Target (SRA1/Sec31 domain-containing protein, from fabids): MSHQKSVITTLTRLFNETSEALGGARANPGKKREIEDNSRKIGALFAKLNSGDISRNAADKLVQLCQALDNGDFGTALQIQVLLTTSEWDECNFWLATLKRMIKTRQNVRL
Starting binder (nanobody): QVQLVESGGGLVQAGGSLRLSCAASGFTGSIDVEHWYRQAPGKEREWVAAIQAETGTRHYADSVKGRFTISRDNAKNTVYLQMNSLKPEDTAVYYCNVLVETSKFELSKYWGQGTQVTVSS

The predicted pose of the binder on its target:
Amino acid sequence: MSHQKSVITTLTRLFNETSEALGGARANPGKKREIEDNSRKIGALFAKLNSGDISRNAADKLVQLCQALDNGDFGTALQIQVLLTTSEWDECNFWLATLKRMIKTRQNVRL
Amino acid sequence: QVQLVESGGGLVQAGGSLRLSCAASGFTGSIDVEHWYRQAPGKEREWVAAIQAETGTRHYADSVKGRFTISRDNAKNTVYLQMNSLKPEDTAVYYCNVLVETSKFELSKYWGQGTQVTVSS
């Protein structure tokens, strides 16, 4: 079982659901900039996952975060996002704020 | 200007207690997470505890669980670290750190200057 493939699958779903919550193709310019920034930041994370250029600690936390997202447990996902800021900051800061925002946006969607 | 002012450090015998404080001011944005870190002589800085500002959820490093308690006074924008059952191994400079959400796309870390904690046997 590929943990990296599972993370990419879950975060792609999160990105798609967040993008739709922001308006998708009909998003206003501010929301379009947000969608574009989310895409860029998550794409950078995916590139590191695909190349194996990610520490074991960060990868393990991302797996746990994605398992929480798959269960609809956004509170736990946000707690794990906080833990990435504690010891993985230098590696992860580029996409950490984006990850937080997408999780919070998804949490606020009643679907 | 972001300012983080730590206080409460000092010299204490093993088994004793200290309470550290960190007052935060001057930030533009919202506090996301407040942390305590420590750095012992000749060692890398290590994380000790965190509190999420929105939920009050607390997190601890394994080495301090059960002995240290992080808490927050929302009215004063002040975070505390209650340190009980102190050991010589807890001797370090303790740093306050605040994660601030400065824009939709960015978190920024701000650091205090540190307060010395010395635990003697």

Numbering was sequential along each chain, not an antibody scheme. The structures and the changes in binding were all computed, and nothing was measured in the lab.

The site lay mostly on target helices. Its nonpolar part included V82, L83, W89, L96 and A97, with T85, T86 and Q81 close by. Around this sat basic residues (K41, K100, R101, K104) and two acidic ones (E34, D37). In the starting binder, CDR3 residues L99, L107 and K109 packed on target W89, and F105 sat against E34 and D37. CDR1 D32 formed a salt bridge with target K100, and CDR2 E54 formed one with target K104. V33 and Q52 packed on V82, and H59 on Q79. Each mutant below was compared with the parent, meaning the best design so far.

D32W with K109L was likely, relative to the parent, strongly detrimental to binding the target. D32 had paired with target K100, while the K109 side chain had hydrogen-bonded to the backbone of T85 and packed on W89. The model settled on no reliable pose for the mutant, so its new contacts can't be read. Both mutations removed a charge, which may have mattered, but the pair doesn't show which one did the harm. The parent stayed.

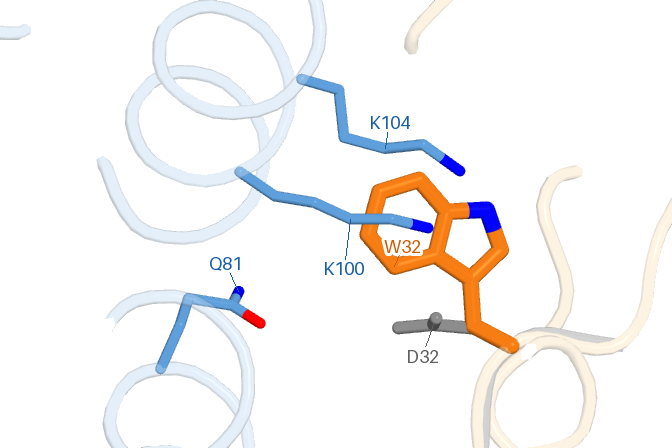
D32W on the binder, laid onto the earlier design's pose, near target Q81, K100 and K104 (old side chain gray, new one orange, target residues blue). Only one of the repeated predictions is pictured each time, with dashes for its possible hydrogen bonds; the discussion ignores those that don't recur across predictions.

With H59F and L107Y in place, the binder was predicted to outperform the parent. H59 had packed on Q79 alone; F59 also reached V82 and L83. L107 had packed on W89 and A97; Y107 kept both, added L96 and hydrogen-bonded to Q81. Larger aromatic side chains probably suited this mostly nonpolar surface, though the two mutations weren't separated. This mutant became the parent.

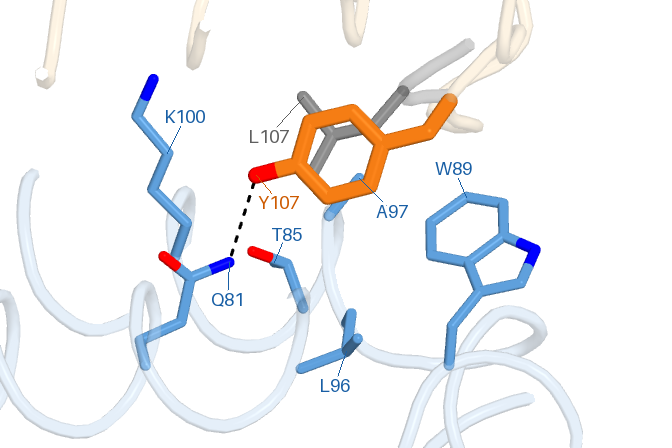
L107Y on the binder, with target Q81, T85, W89, L96, A97 and K100.

The likely effect of D32W plus Q52L was that binding got neither stronger nor weaker. W32 gave up the salt bridge with target K100 but packed on that lysine and on Q81, T85 and L96. L52 packed on V82, as Q52 had. Y107 lost its hydrogen bond to Q81 and its packing on L96. The new packing may have offset what was lost. The parent was unchanged.

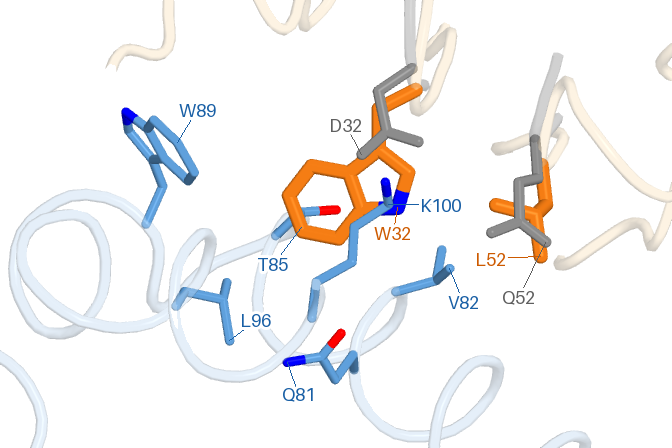
D32W and Q52L on the binder, with target Q81, V82, T85, W89, L96 and K100.

The mutant D32E, F105Y, Y107I, K109S was predicted to bind the target more loosely than the parent. E32 kept the salt bridge with target K100, and S109 still packed on W89. Y105 held on to D37 and R101 but lost contact with E34 and the backbone hydrogen bond to K41. I107 packed on W89 and A97 but lost L96 and the hydrogen bond to Q81. Isoleucine has no hydroxyl to replace tyrosine's, a possible part of the loss, but four mutations came together. The parent stayed.

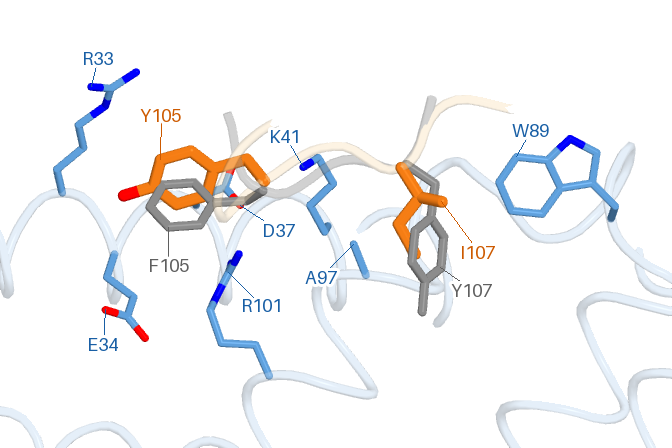
F105Y and Y107I on the binder, with target R33, E34, D37, K41, W89, A97 and R101.

For the L99H mutant, predicted target affinity versus the parent was far lower. L99 had packed on target T85 and W89, and no dependable pose came back with histidine there. As this was a single mutation, the predicted loss belongs to it. Histidine is more polar than leucine, which probably suited this spot poorly. The parent stayed.

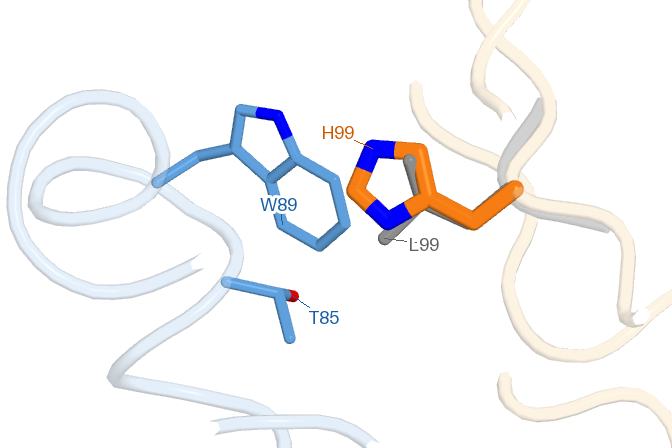
L99H on the binder, with target T85 and W89.

V33Y, E101I, F105G and Y107G together were likely, relative to the parent, highly detrimental to binding the target. In the parent, V33 packed on V82, E101 formed a salt bridge with target K100, F105 touched E34, D37 and R101, and Y107 covered W89, L96 and A97. The mutant's pose was too uncertain to read. The two glycines removed whole side chains from CDR3, a likely contributor, but the shares of the four can't be told apart. The parent stayed.

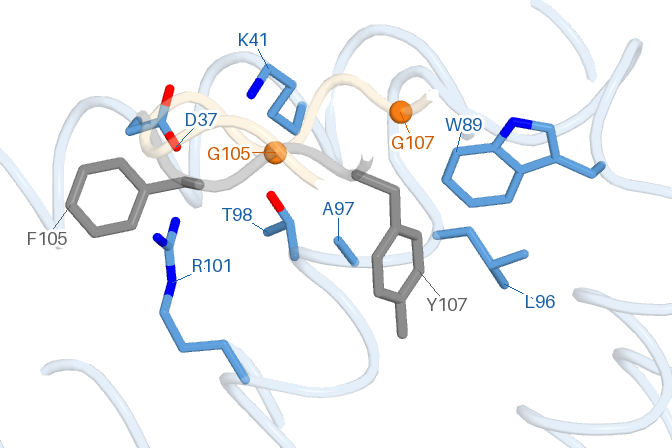
F105G and Y107G on the binder, with target D37, K41, W89, L96, A97, T98 and R101.

With Q52Y in place, the binder was predicted to underperform the parent. Q52 had packed only on V82. Y52 packed on L78, V82 and K100 and hydrogen-bonded to Q81 and the backbone of L78. Meanwhile V33 lost V82, F59 lost L83, and Y37 lost its hydrogen bond to the backbone of T86. The bulkier side chain may have disturbed its neighbors, so its own gains didn't pay. The parent stayed.

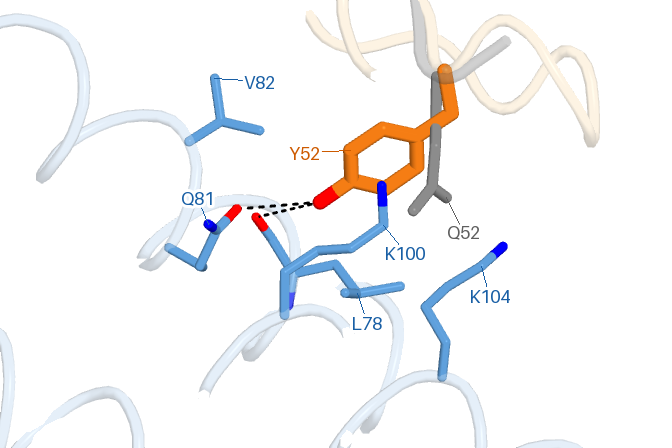
Q52Y on the binder, with the old binder laid onto the new pose, near target L78, Q81, V82, K100 and K104.

The likely effect of V33T, E54D, F105S and K109R was that binding got stronger. T33 made only a light contact with K100 in place of V33's packing on V82. D54 kept the salt bridge with target K104, and R109 kept the packing on W89. S105 exchanged phenylalanine's packing for hydrogen bonds to D37 and R101, and its backbone still bonded to K41. A small polar residue may suit that charged edge better, but no single mutation can be credited. This mutant became the parent.

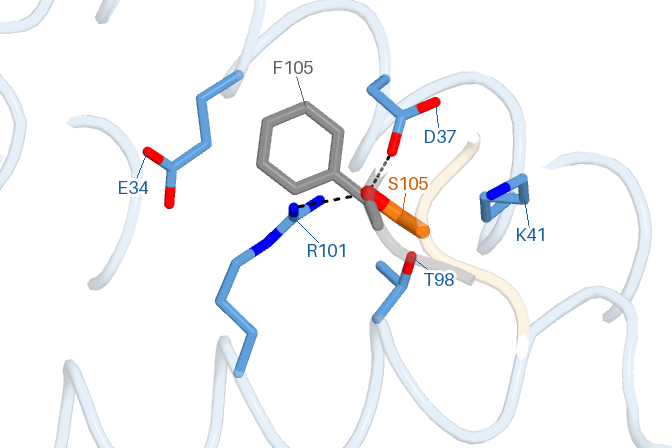
F105S on the binder, with target E34, D37, K41, T98 and R101.

A50Y on this binder was predicted to bind the target more tightly than the parent. A50 had only grazed V82, while Y50 packed on it. T33 now packed on V82 too, F59 moved from V82 to L83, and CDR3 E106 formed a salt bridge with K41. The gain belongs to this one mutation, probably because the large aromatic side chain covered more nonpolar surface. This mutant became the parent.

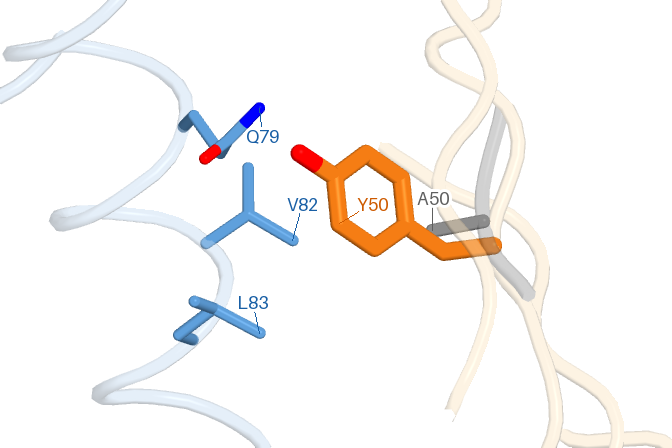
A50Y on the binder, with target Q79, V82 and L83.

For the K104S, S108R mutant, predicted target affinity versus the parent was similar. Binder K104 had bonded to target K41 through its backbone, and S104 did the same, which may be why losing the lysine side chain cost little. R108 only brushed W89. E106 lost its salt bridge with K41, while E101 gained packing on A97. The parent stayed.

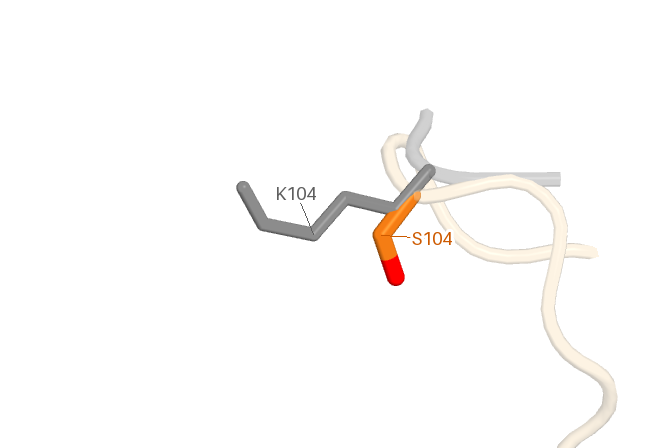
K104S on the binder, where no target residue is close enough to be drawn.

D54R with R109K was likely, relative to the parent, strongly detrimental to binding the target. D54 had formed a salt bridge with target K104, and R54 held no steady contact. K109 still packed on W89, as R109 had. S105 lost its backbone hydrogen bond to K41. Putting a positive charge near a target lysine is the likelier problem, though the pair doesn't prove it. The parent stayed.

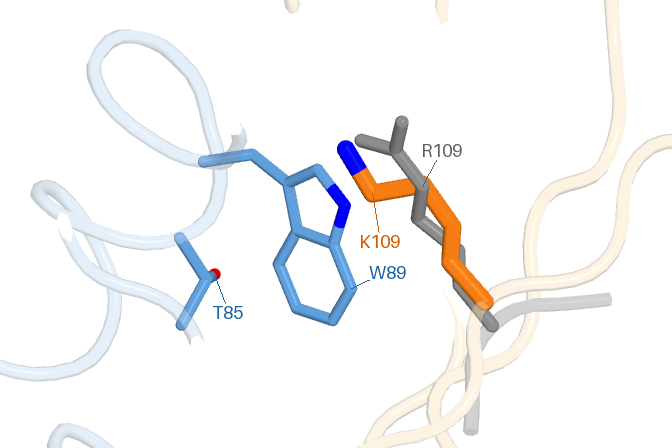
R109K on the binder, with target T85 and W89.

With Y50A, F59H, K104S and Y107W in place, the binder was predicted to underperform the parent by a wide margin. A50 went back to grazing V82, and H59 packed on Q79 and V82 instead of Q79 and L83. S104 hydrogen-bonded to R101. W107 still packed on W89, L96 and A97 and added K100, but lost T85 and the hydrogen bond to Q81. Losing the aromatic ring at 50 may have contributed; the four effects can't be separated. The parent stayed.

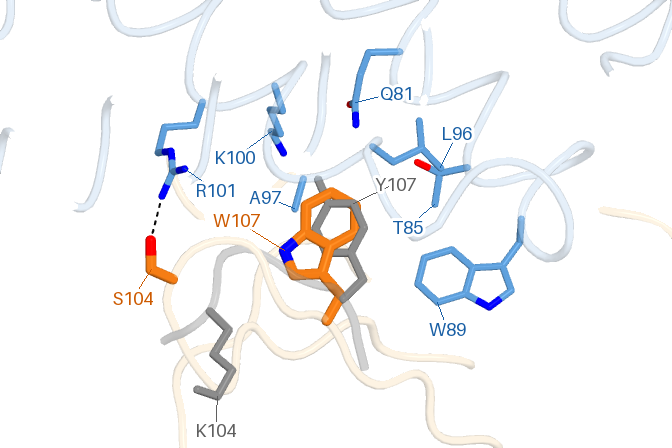
Y107W and K104S on the binder, with target Q81, T85, W89, L96, A97, K100 and R101.

The likely effect of Q52V, F59H, K104S and S105G was that binding got neither stronger nor weaker. V52 only grazed K100. H59 hydrogen-bonded to Q79 and still packed on L83. S104 kept its backbone hydrogen bond to K41. G105 lost the bonds to K41 and R101, but its backbone made new ones to T98, which may have compensated. The parent stayed.

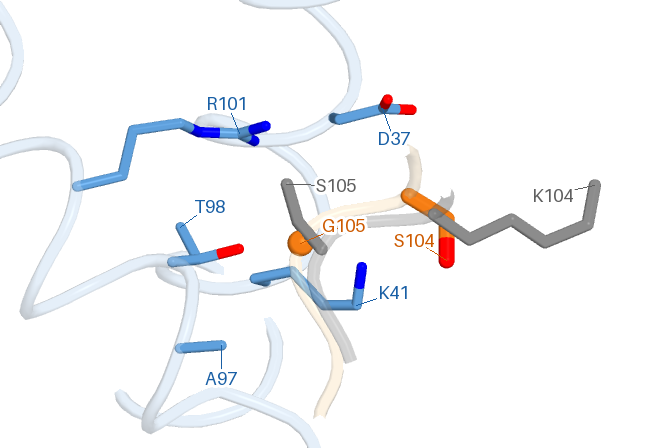
S105G and K104S on the binder, with target D37, K41, A97, T98 and R101.

Q52Y, now on the newer parent, was predicted to bind the target far more loosely. Q52 had only light contacts with L78, V82 and K100. Y52 packed on V82 and hydrogen-bonded to the backbone of L78, while F59 lost L83. These contacts don't account for so large a drop. The parent stayed.

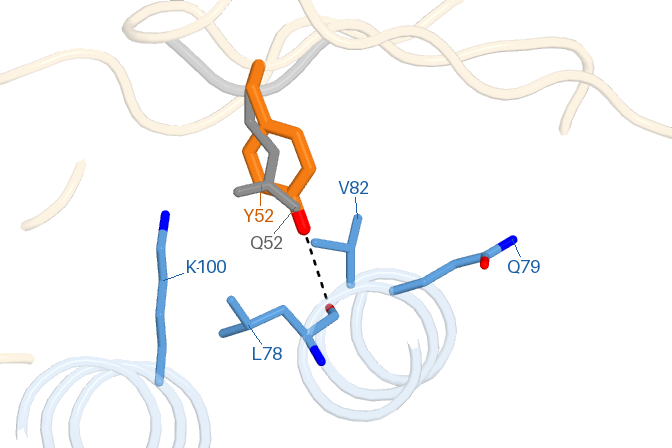
Q52Y on the binder, with target L78, Q79, V82 and K100.

For the Y50I, R109L mutant, predicted target affinity versus the parent was far lower. Y50 had packed on V82 and R109 on W89; no trustworthy pose emerged to show what replaced them. Isoleucine lacks the aromatic ring and leucine the charge, and either loss could be to blame. The parent stayed.

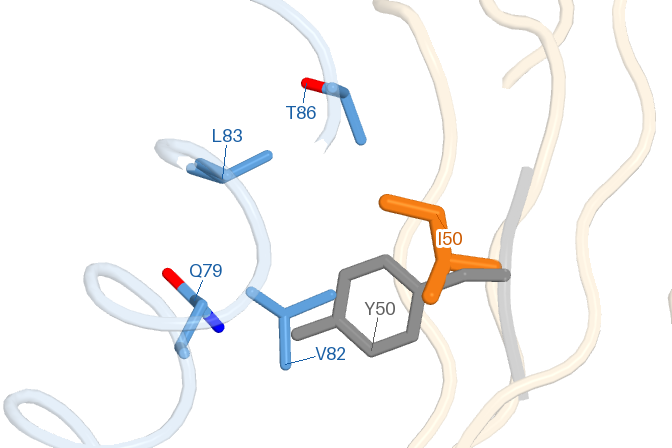
Y50I on the binder, laid onto the earlier design's pose, near target Q79, V82, L83 and T86.

T33N, L99R, E106D and R109Y together were likely, relative to the parent, severely detrimental to binding the target. T33 had packed on V82, L99 on T85 and W89, and R109 on W89, while E106 had paired with K41. The model gave no pose firm enough to read. A charged arginine in place of L99 was probably unfavorable beside W89, but the other three mutations may have added to the loss. The parent stayed.

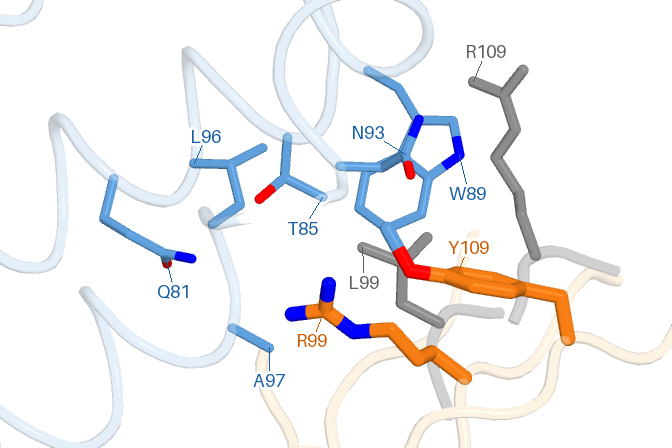
L99R and R109Y on the binder, with target Q81, T85, W89, N93, L96 and A97.

The best design was therefore the A50Y mutant, predicted to bind far better than the starting binder. It carried V33T, A50Y, E54D, H59F, F105S, L107Y and K109R.

Best design: QVQLVESGGGLVQAGGSLRLSCAASGFTGSIDTEHWYRQAPGKEREWVAYIQADTGTRFYADSVKGRFTISRDNAKNTVYLQMNSLKPEDTAVYYCNVLVETSKSEYSRYWGQGTQVTVSS

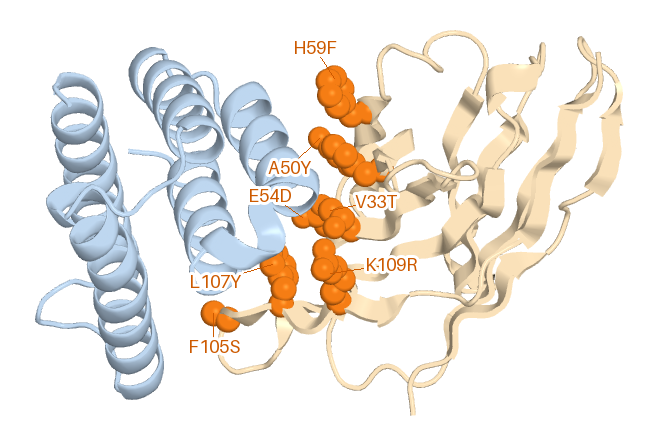
The whole complex of the best design, target pale blue and binder pale orange, with side chains that differ from the start as orange spheres.

For this target, the predictions favor a binder with a nonpolar and aromatic center and charges matched at the rim. Position 99 should stay leucine against T85 and W89: histidine alone was costly, and arginine appeared in a failed combination. Tyrosine is favored at 50, where the gain was isolated, and at 107, where it arrived alongside H59F; isoleucine, glycine and tryptophan at 107 all came in losing combinations. Phenylalanine at 59 is reasonable but not essential, since histidine also appeared in a neutral mutant. Position 52 should not be tyrosine, which lost twice on its own; leucine and valine both appeared in neutral mutants.

At the rim, an acidic residue at 54 fits target K104, and arginine there is best avoided. Acid at 32 can pair with K100, though tryptophan was tolerated in one pairing. Position 105 accepted serine, and glycine in one neutral mutant, so bulk isn't required there. Position 104 can probably be serine, as its backbone makes the contact. Position 109 is best kept basic: leucine, serine and tyrosine appeared only in losing combinations, though never alone.